Biochemist: The target is a quinol monooxygenase from Halobacteria, possibly just one domain of it: MIVVHTSIPIDPDRYDDALAIVADLAERSRQEPGVVTYHATTDVTDEHTVRFFEQYEDRSAWEAHADSDHLQQFEARLPELVAGEMETVSVTGGDRRAYTFTTDDLETTDPETDYLDSETEEP

The starting design is a 63-residue minibinder: SPEARRTAAIILPGLYSFIQIMDDEEDKQELFDLIDEQLDAAEAGEVTPFEAKKRVLDALRQA

The predicted pose of the binder on its target:
Amino acid sequence: MIVVHTSIPIDPDRYDDALAIVADLAERSRQEPGVVTYHATTDVTDEHTVRFFEQYEDRSAWEAHADSDHLQQFEARLPELVAGEMETVSVTGGDRRAYTFTTDDLETTDPETDYLDSETEEP
Amino acid sequence: SPEARRTAAIILPGLYSFIQIMDDEEDKQELFDLIDEQLDAAEAGEVTPFEAKKRVLDALRQA
Repeated sequence: MIVVHTSIPIDPDRYDDALAIVADLAERSRQEPGVVTYHATTDVTDEHTVRFFEQYEDRSAWEAHADSDHLQQFEARLPELVAGEMETVSVTGGDRRAYTFTTDDLETTDPETDYLDSETEEP
Repeated sequence: SPEARRTAAIILPGLYSFIQIMDDEEDKQELFDLIDEQLDAAEAGEVTPFEAKKRVLDALRQA
């Protein structure tokens, strides 16, 4: 399992165009085999930096993404969009674990029921 | 051209994480040296930025 986080500061004058291009990249990347997660986001305190959160099943899926036409189309536009230093962080190995819950799960504070039975056959 | 070098310098760092996970430090250094060579070749007009990326990616897959 491979996790990648990339940040790209965007020229404020190009930001709307960048968002459209980034949305197209994210949509096409989610359709790739072995891409588990592909989110394009921004930080609410850093309004012109686009951030990609990416998860791949294996290195082969990650390499195929690097070689994809839709990534190349995005990269062809980067020189006109980028406004500063980019950063990429990657983590390899480990198990992917995902949990879902709702706000209804937060209304009770009875930890004895929740914690002690977490190992049982309950789904 | 300087424009091609700039484009290559923007897109090639996307491959750094592939290199960083390699076990062999000599292989890592060879790939970083290849990146430097491709940046110079792009400036000289000998390769496009995407040809440069493809060469580095192919070399990485063979290591």

How do they meet?

Structural biologist: All structures and binding effects here are predictions, not experimental findings. The binder uses its first and third helices. On helix 1, R6, T7 and I10 gather around target P79, I11 meets target E75, S17 and F18 lie against target W62, and I21 reaches target T92 on a strand. On helix 3, F50, K53, K54, L57 and R61 face a helical stretch of the target that includes the acidic E63, D67 and E75.

Biochemist: Call the best design so far the template. If the binder carried E to Q at position 51 and L to I at position 60, would binding get stronger?

Structural biologist: Yes, it is predicted to get stronger, and this variant becomes the template. Both positions are on helix 3. Position 51 has no lasting target contact before or after. L60 grazes target R59 and E63, while I60 grazes only R59. Removing a negative charge may suit this acidic surface, but the contacts offer little explanation, and neither substitution can be credited alone.

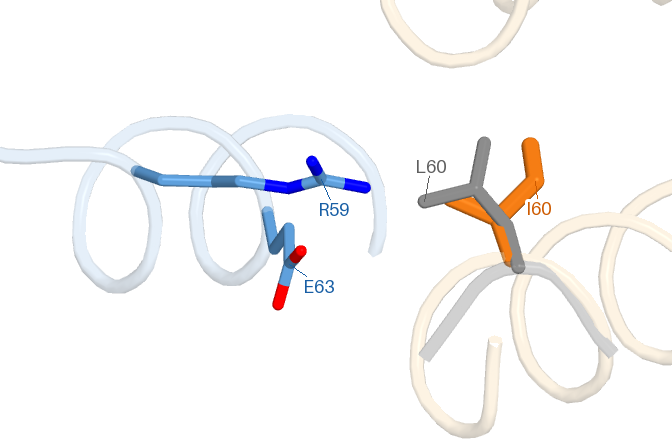
L to I at position 60 beside target R59 and E63, with the old side chain gray, the new one orange and target residues blue. Dashes in these pictures mark polar contacts in a single prediction; a bond that most other predictions lack is treated as absent in the text.

Biochemist: Where does the variant with E to K at position 46 land relative to the template?

Structural biologist: On par in the predictions, so the template stays. Neither side chain at this loop position holds a contact with the target, which may be why reversing the charge matters so little.

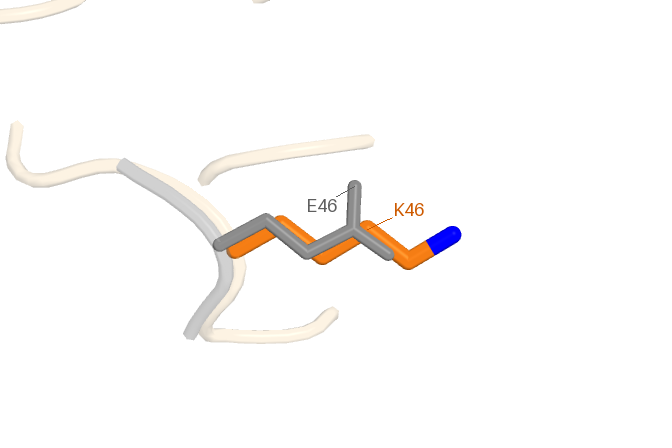
E to K at position 46, with no target residue close enough to draw.

Biochemist: Does T to I at position 7 weaken or strengthen the binder's grip?

Structural biologist: It weakens the predicted grip. Either side chain rests on target P79, but with isoleucine, neighboring binder R6 loses its hydrogen bond to the P79 backbone. Binder I21 also leaves target R59, although binder I60 gains a backbone hydrogen bond to it. The extra bulk may shift how helix 1 sits.

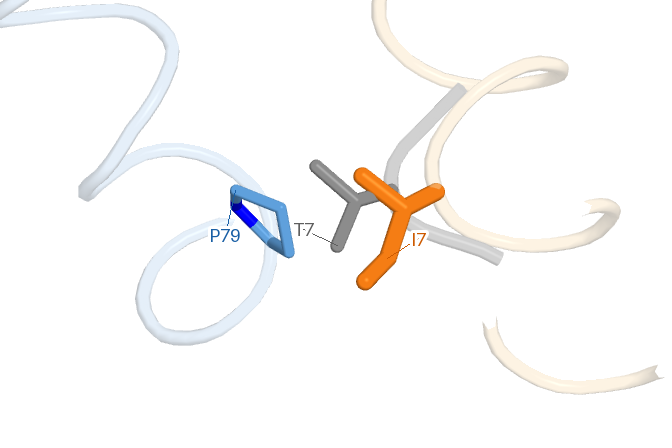
T to I at position 7 beside target P79.

Biochemist: Assuming a variant with S to F at position 17 were built, would it beat the template?

Structural biologist: Probably not; it is expected to fall short. In this template the serine lies against target W62, whereas phenylalanine lies against the target's strand residues T88 and S90. A large ring with no hydrogen-bonding group seems a poor partner for those small polar side chains.

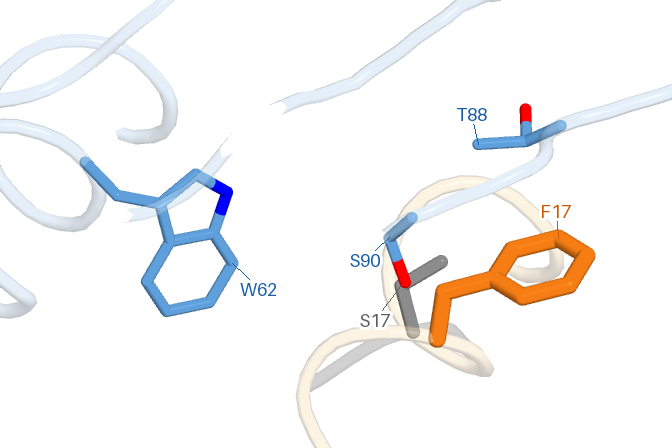
S to F at position 17 with target W62, T88 and S90.

Biochemist: If the binder carried K to R at position 53, would binding get stronger?

Structural biologist: No, predicted binding stays about the same, and lysine is retained. Arginine preserves this helix 3 position's hydrogen bond to the backbone of target A66 and its salt bridge with target E75. It also touches target Q72, without evident benefit. Either long, positive side chain appears to serve.

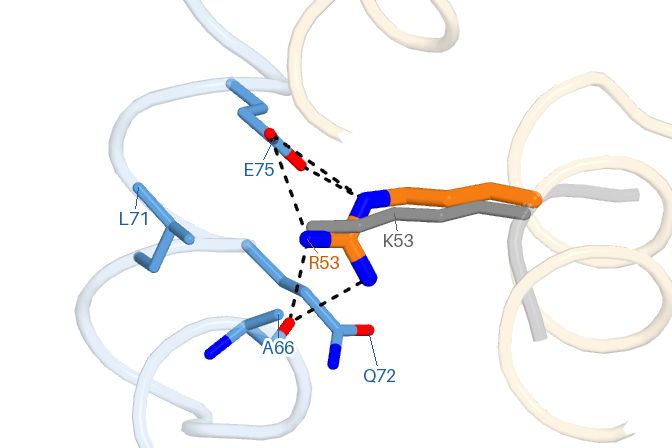
K to R at position 53 with target A66, L71, Q72 and E75.

Biochemist: Where does K to Y at position 53 land relative to the template?

Structural biologist: Below it, as modelled. Tyrosine packs against target A66 and E75 and hydrogen bonds to both, but it cannot form the salt bridge. Together with the arginine result, that suggests the charge itself matters opposite E75.

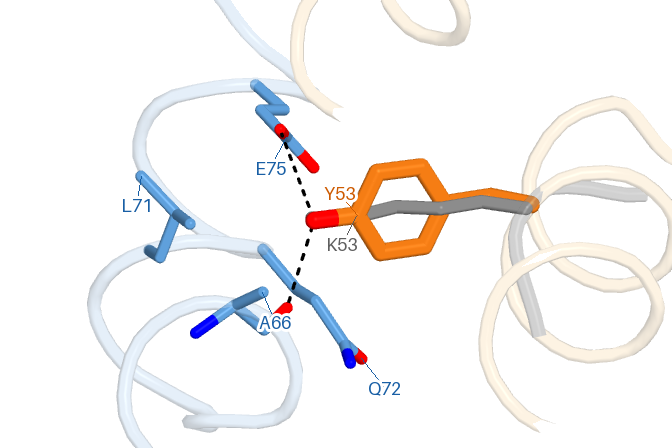
K to Y at position 53 with target A66, L71, Q72 and E75.

Biochemist: Take Q to R at position 29, F to L at position 32 and D to A at position 33 together. Do they weaken or strengthen the grip?

Structural biologist: They strengthen the computed grip, and all three enter the template. They sit on helix 2 and have no persistent target contacts before or after, yet helix 1 engages differently. Binder L15 now meets target W62, while binder S17 leaves W62 to rest on target T88 and hydrogen bond to its backbone. Binder F18 gives up target E63 and A66. The effect may be indirect, through helix packing or overall charge, and cannot be assigned to one substitution.

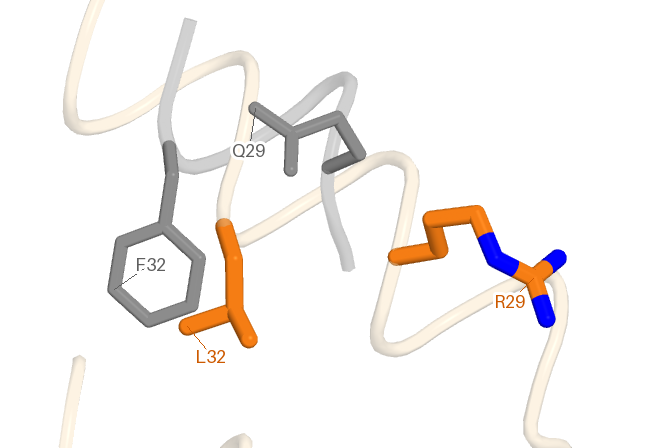
Q to R at position 29 and F to L at position 32, with no target residue close enough to draw.

Biochemist: Assuming a variant with S to N at position 17 were built, would it beat this template?

Structural biologist: Probably not; its predicted binding is weaker. Serine now hydrogen bonds to the backbone of target T88 and S90, and to the S90 side chain. Asparagine still bonds to both residues, but no longer to their backbone. Binder L15 loses target W62, and binder F18 moves from target I2 and R59 back to E63 and A66. Polarity alone seems insufficient; serine's shortness may let the helix approach the strand.

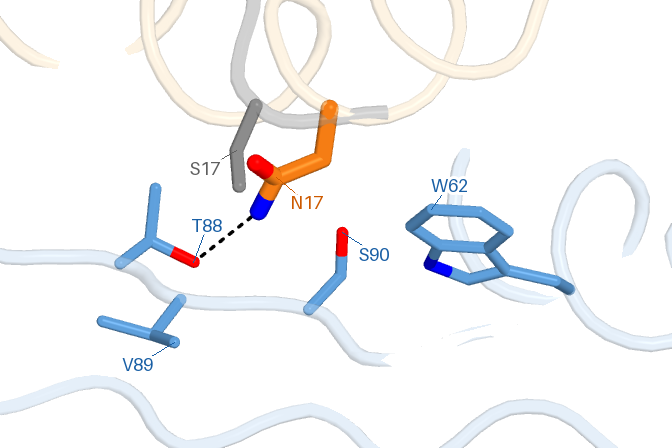
S to N at position 17 with target W62, T88, V89 and S90.

Biochemist: If the binder carried I to V at both positions 10 and 21, would binding get stronger?

Structural biologist: No, it is predicted to weaken instead. Position 10 keeps target L78 but loses P79 and M86, and position 21 keeps target S90 and T92 but loses V91. Binder S17 also drops its bond to the target T88 backbone. Valine is one carbon smaller, so reach probably matters at one or both positions.

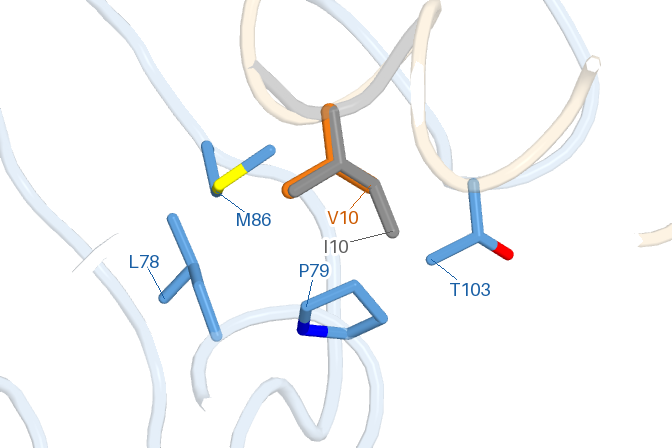
I to V at position 10, with the old binder laid onto the new pose, beside target L78, P79, M86 and T103.

Biochemist: Where does S to L at position 17 with M to W at position 22 land?

Structural biologist: Far below the template in predicted binding. Leucine still touches target T88, but lacks the hydroxyl and makes none of serine's hydrogen bonds. In the loop after helix 1, tryptophan settles against target R59, which methionine only brushes. Meanwhile, binder I21 loses target S90 and V91, and binder L57 loses target W62. The other position 17 variants make leucine a suspect, though tryptophan may contribute.

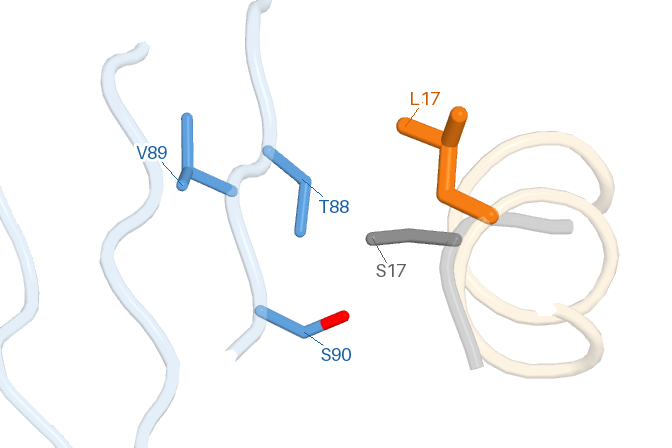
S to L at position 17 with target T88, V89 and S90.

Biochemist: Do L to F at position 15 and I to A at position 21 weaken or strengthen the grip?

Structural biologist: They weaken it in the model. Phenylalanine keeps leucine's contact with target W62. Alanine, however, only skims target T92, where isoleucine covers S90, V91 and T92. Binder S17 also loses its bonds to the strand's backbone. A substantial side chain at 21 may help seat the helix there, but the ring at 15 could also disturb it.

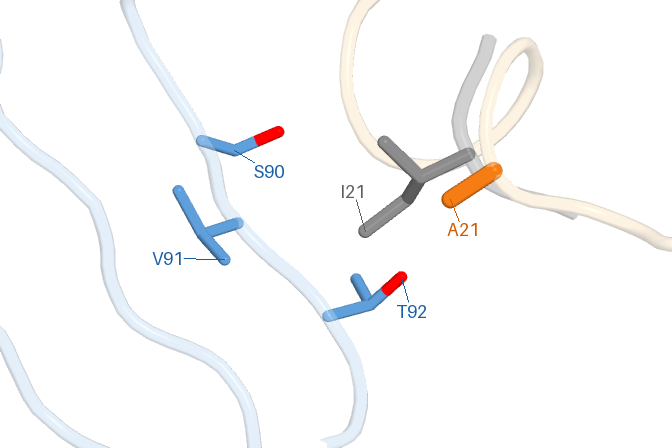
I to A at position 21 with target S90, V91 and T92.

Biochemist: Assuming a variant with G to I at position 14 and F to Q at position 50 were built, would it beat the template?

Structural biologist: Probably not; it is expected to fall far short. G14 lies just within reach of target W62 and T88, while isoleucine only brushes target E75. Binder L15 loses W62, and binder S17 shifts from T88 to W62. On helix 3, F50 covers target Q72, E75 and A76, whereas glutamine rests on Q72 and hydrogen bonds to E75. Bulk at 14 may displace helix 1, but this pair alone cannot separate the effects.

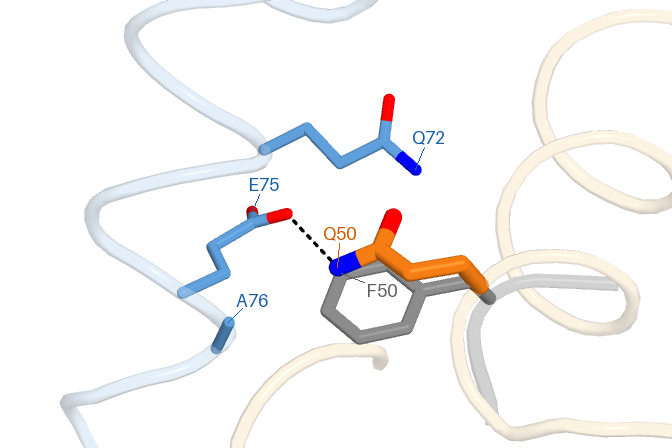
F to Q at position 50 with target Q72, E75 and A76.

Biochemist: If the binder carried L to F at position 15 and F to G at position 18, would binding get stronger?

Structural biologist: No, it is predicted to weaken sharply. Position 15 again keeps target W62. The F18 ring spans target I2, R59 and W62, while glycine scarcely reaches W62, and binder S17 loses its bonds to the target backbone. Removing the ring plausibly leaves a gap, and glycine can loosen a helix. Still, both variants with F15 lose those serine bonds, so it may share the blame.

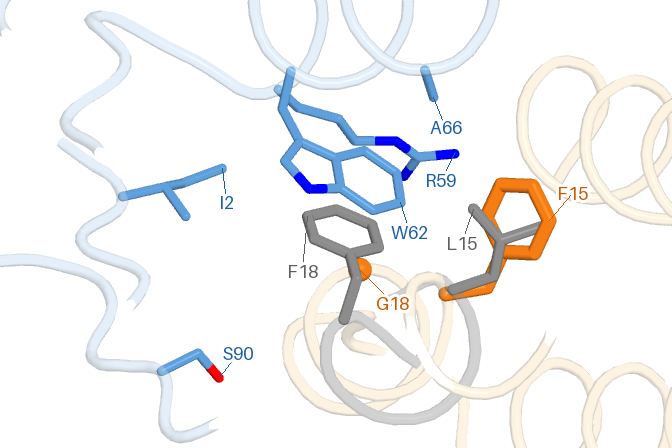
F to G at position 18 and L to F at position 15 with target I2, R59, W62, A66 and S90.

Biochemist: Where does a variant with T to A at position 7, F to L at position 18 and F to R at position 50 land?

Structural biologist: Far below the template, by prediction. Alanine still touches target P79. Leucine meets target W62 and E63 but misses I2 and R59, and arginine retains only a glancing contact with target Q72. Binder S17 again slips from target T88 to W62, which binder L15 loses. Lost aromatic packing is a reasonable guess, though no substitution is isolated.

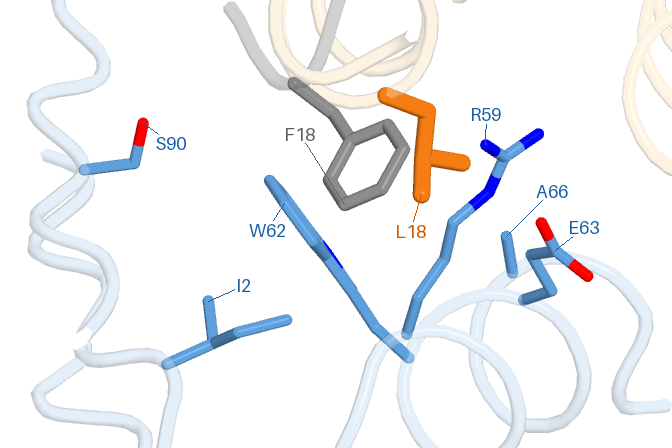
F to L at position 18 with target I2, R59, W62, E63, A66 and S90.

Biochemist: Does P to N at position 13 weaken or strengthen the grip?

Structural biologist: It strengthens the predicted grip and joins the template. Proline makes only faint contact with target M86 and T88, whereas asparagine packs against M86 and hydrogen bonds to T88. Those contacts probably help, and replacing proline also restores a backbone NH that may steady helix 1.

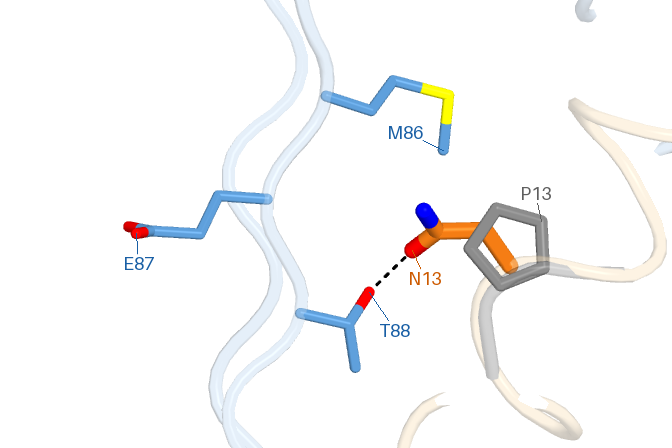
P to N at position 13 with target M86, E87 and T88.

Biochemist: Assuming F to Q at position 50 were built alone on this template, would it bind better?

Structural biologist: Probably not; they are predicted to be even, so phenylalanine stays. Glutamine exchanges the ring's packing against target Q72, E75 and A76 for a hydrogen bond to E75, apparently a fair trade. That points to isoleucine at 14 as the likelier problem in the earlier pair, although the templates differ.

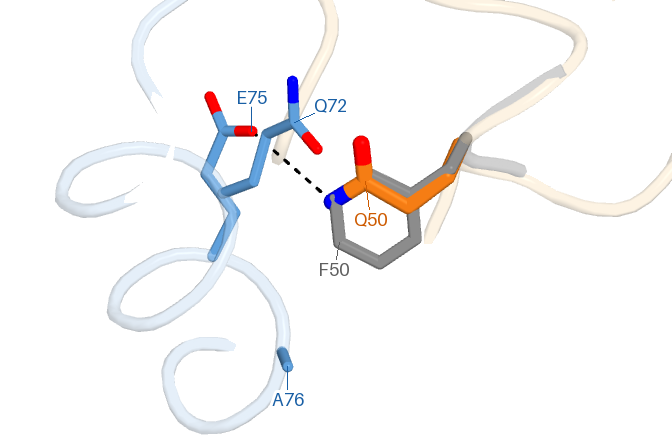
F to Q at position 50 with target Q72, E75 and A76.

Biochemist: Which design is best overall?

Structural biologist: The one combining P to N at position 13, Q to R at 29, F to L at 32, D to A at 33, E to Q at 51 and L to I at 60. Its predicted binding is far better than the starting design's, and its interface is modelled with confidence.

Its sequence is: SPEARRTAAIILNGLYSFIQIMDDEEDKRELLALIDEQLDAAEAGEVTPFQAKKRVLDAIRQA

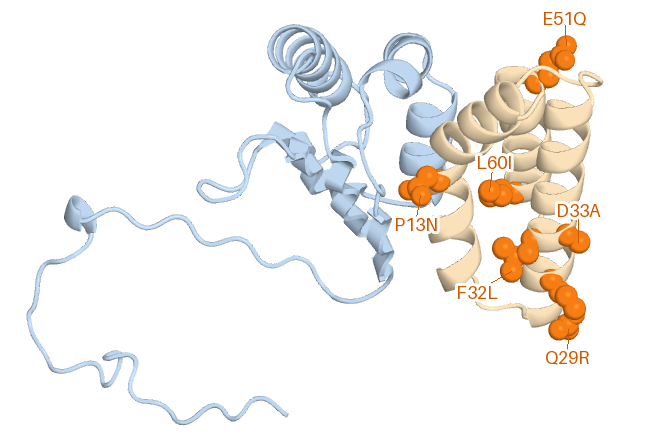
The final complex, with the target pale blue, the binder pale orange and side chains that differ from the start as orange spheres.

Biochemist: What does this target want from a binder?

Structural biologist: The predictions favor a helix lying close to the target strand, with asparagine at 13 bonding to target T88 and serine at 17 bonding to the backbone of target T88 and S90. Around them, they favor substantial hydrophobic side chains: I10 against target L78, P79 and M86, L15 and F18 against target W62, and I21 along target S90 to T92.

On helix 3 they favor lysine or arginine at 53, opposite target E75. Binder R61 likewise pairs with target E63 and D67, though no variant tests it. Position 50 accepts phenylalanine or glutamine, and positions away from the interface can matter too.

They disfavor enlarging 17, removing the charge at 53 and placing isoleucine at 7. Less certainly, since these substitutions come in combinations, they disfavor adding bulk at 14 or shrinking 10, 18 or 21.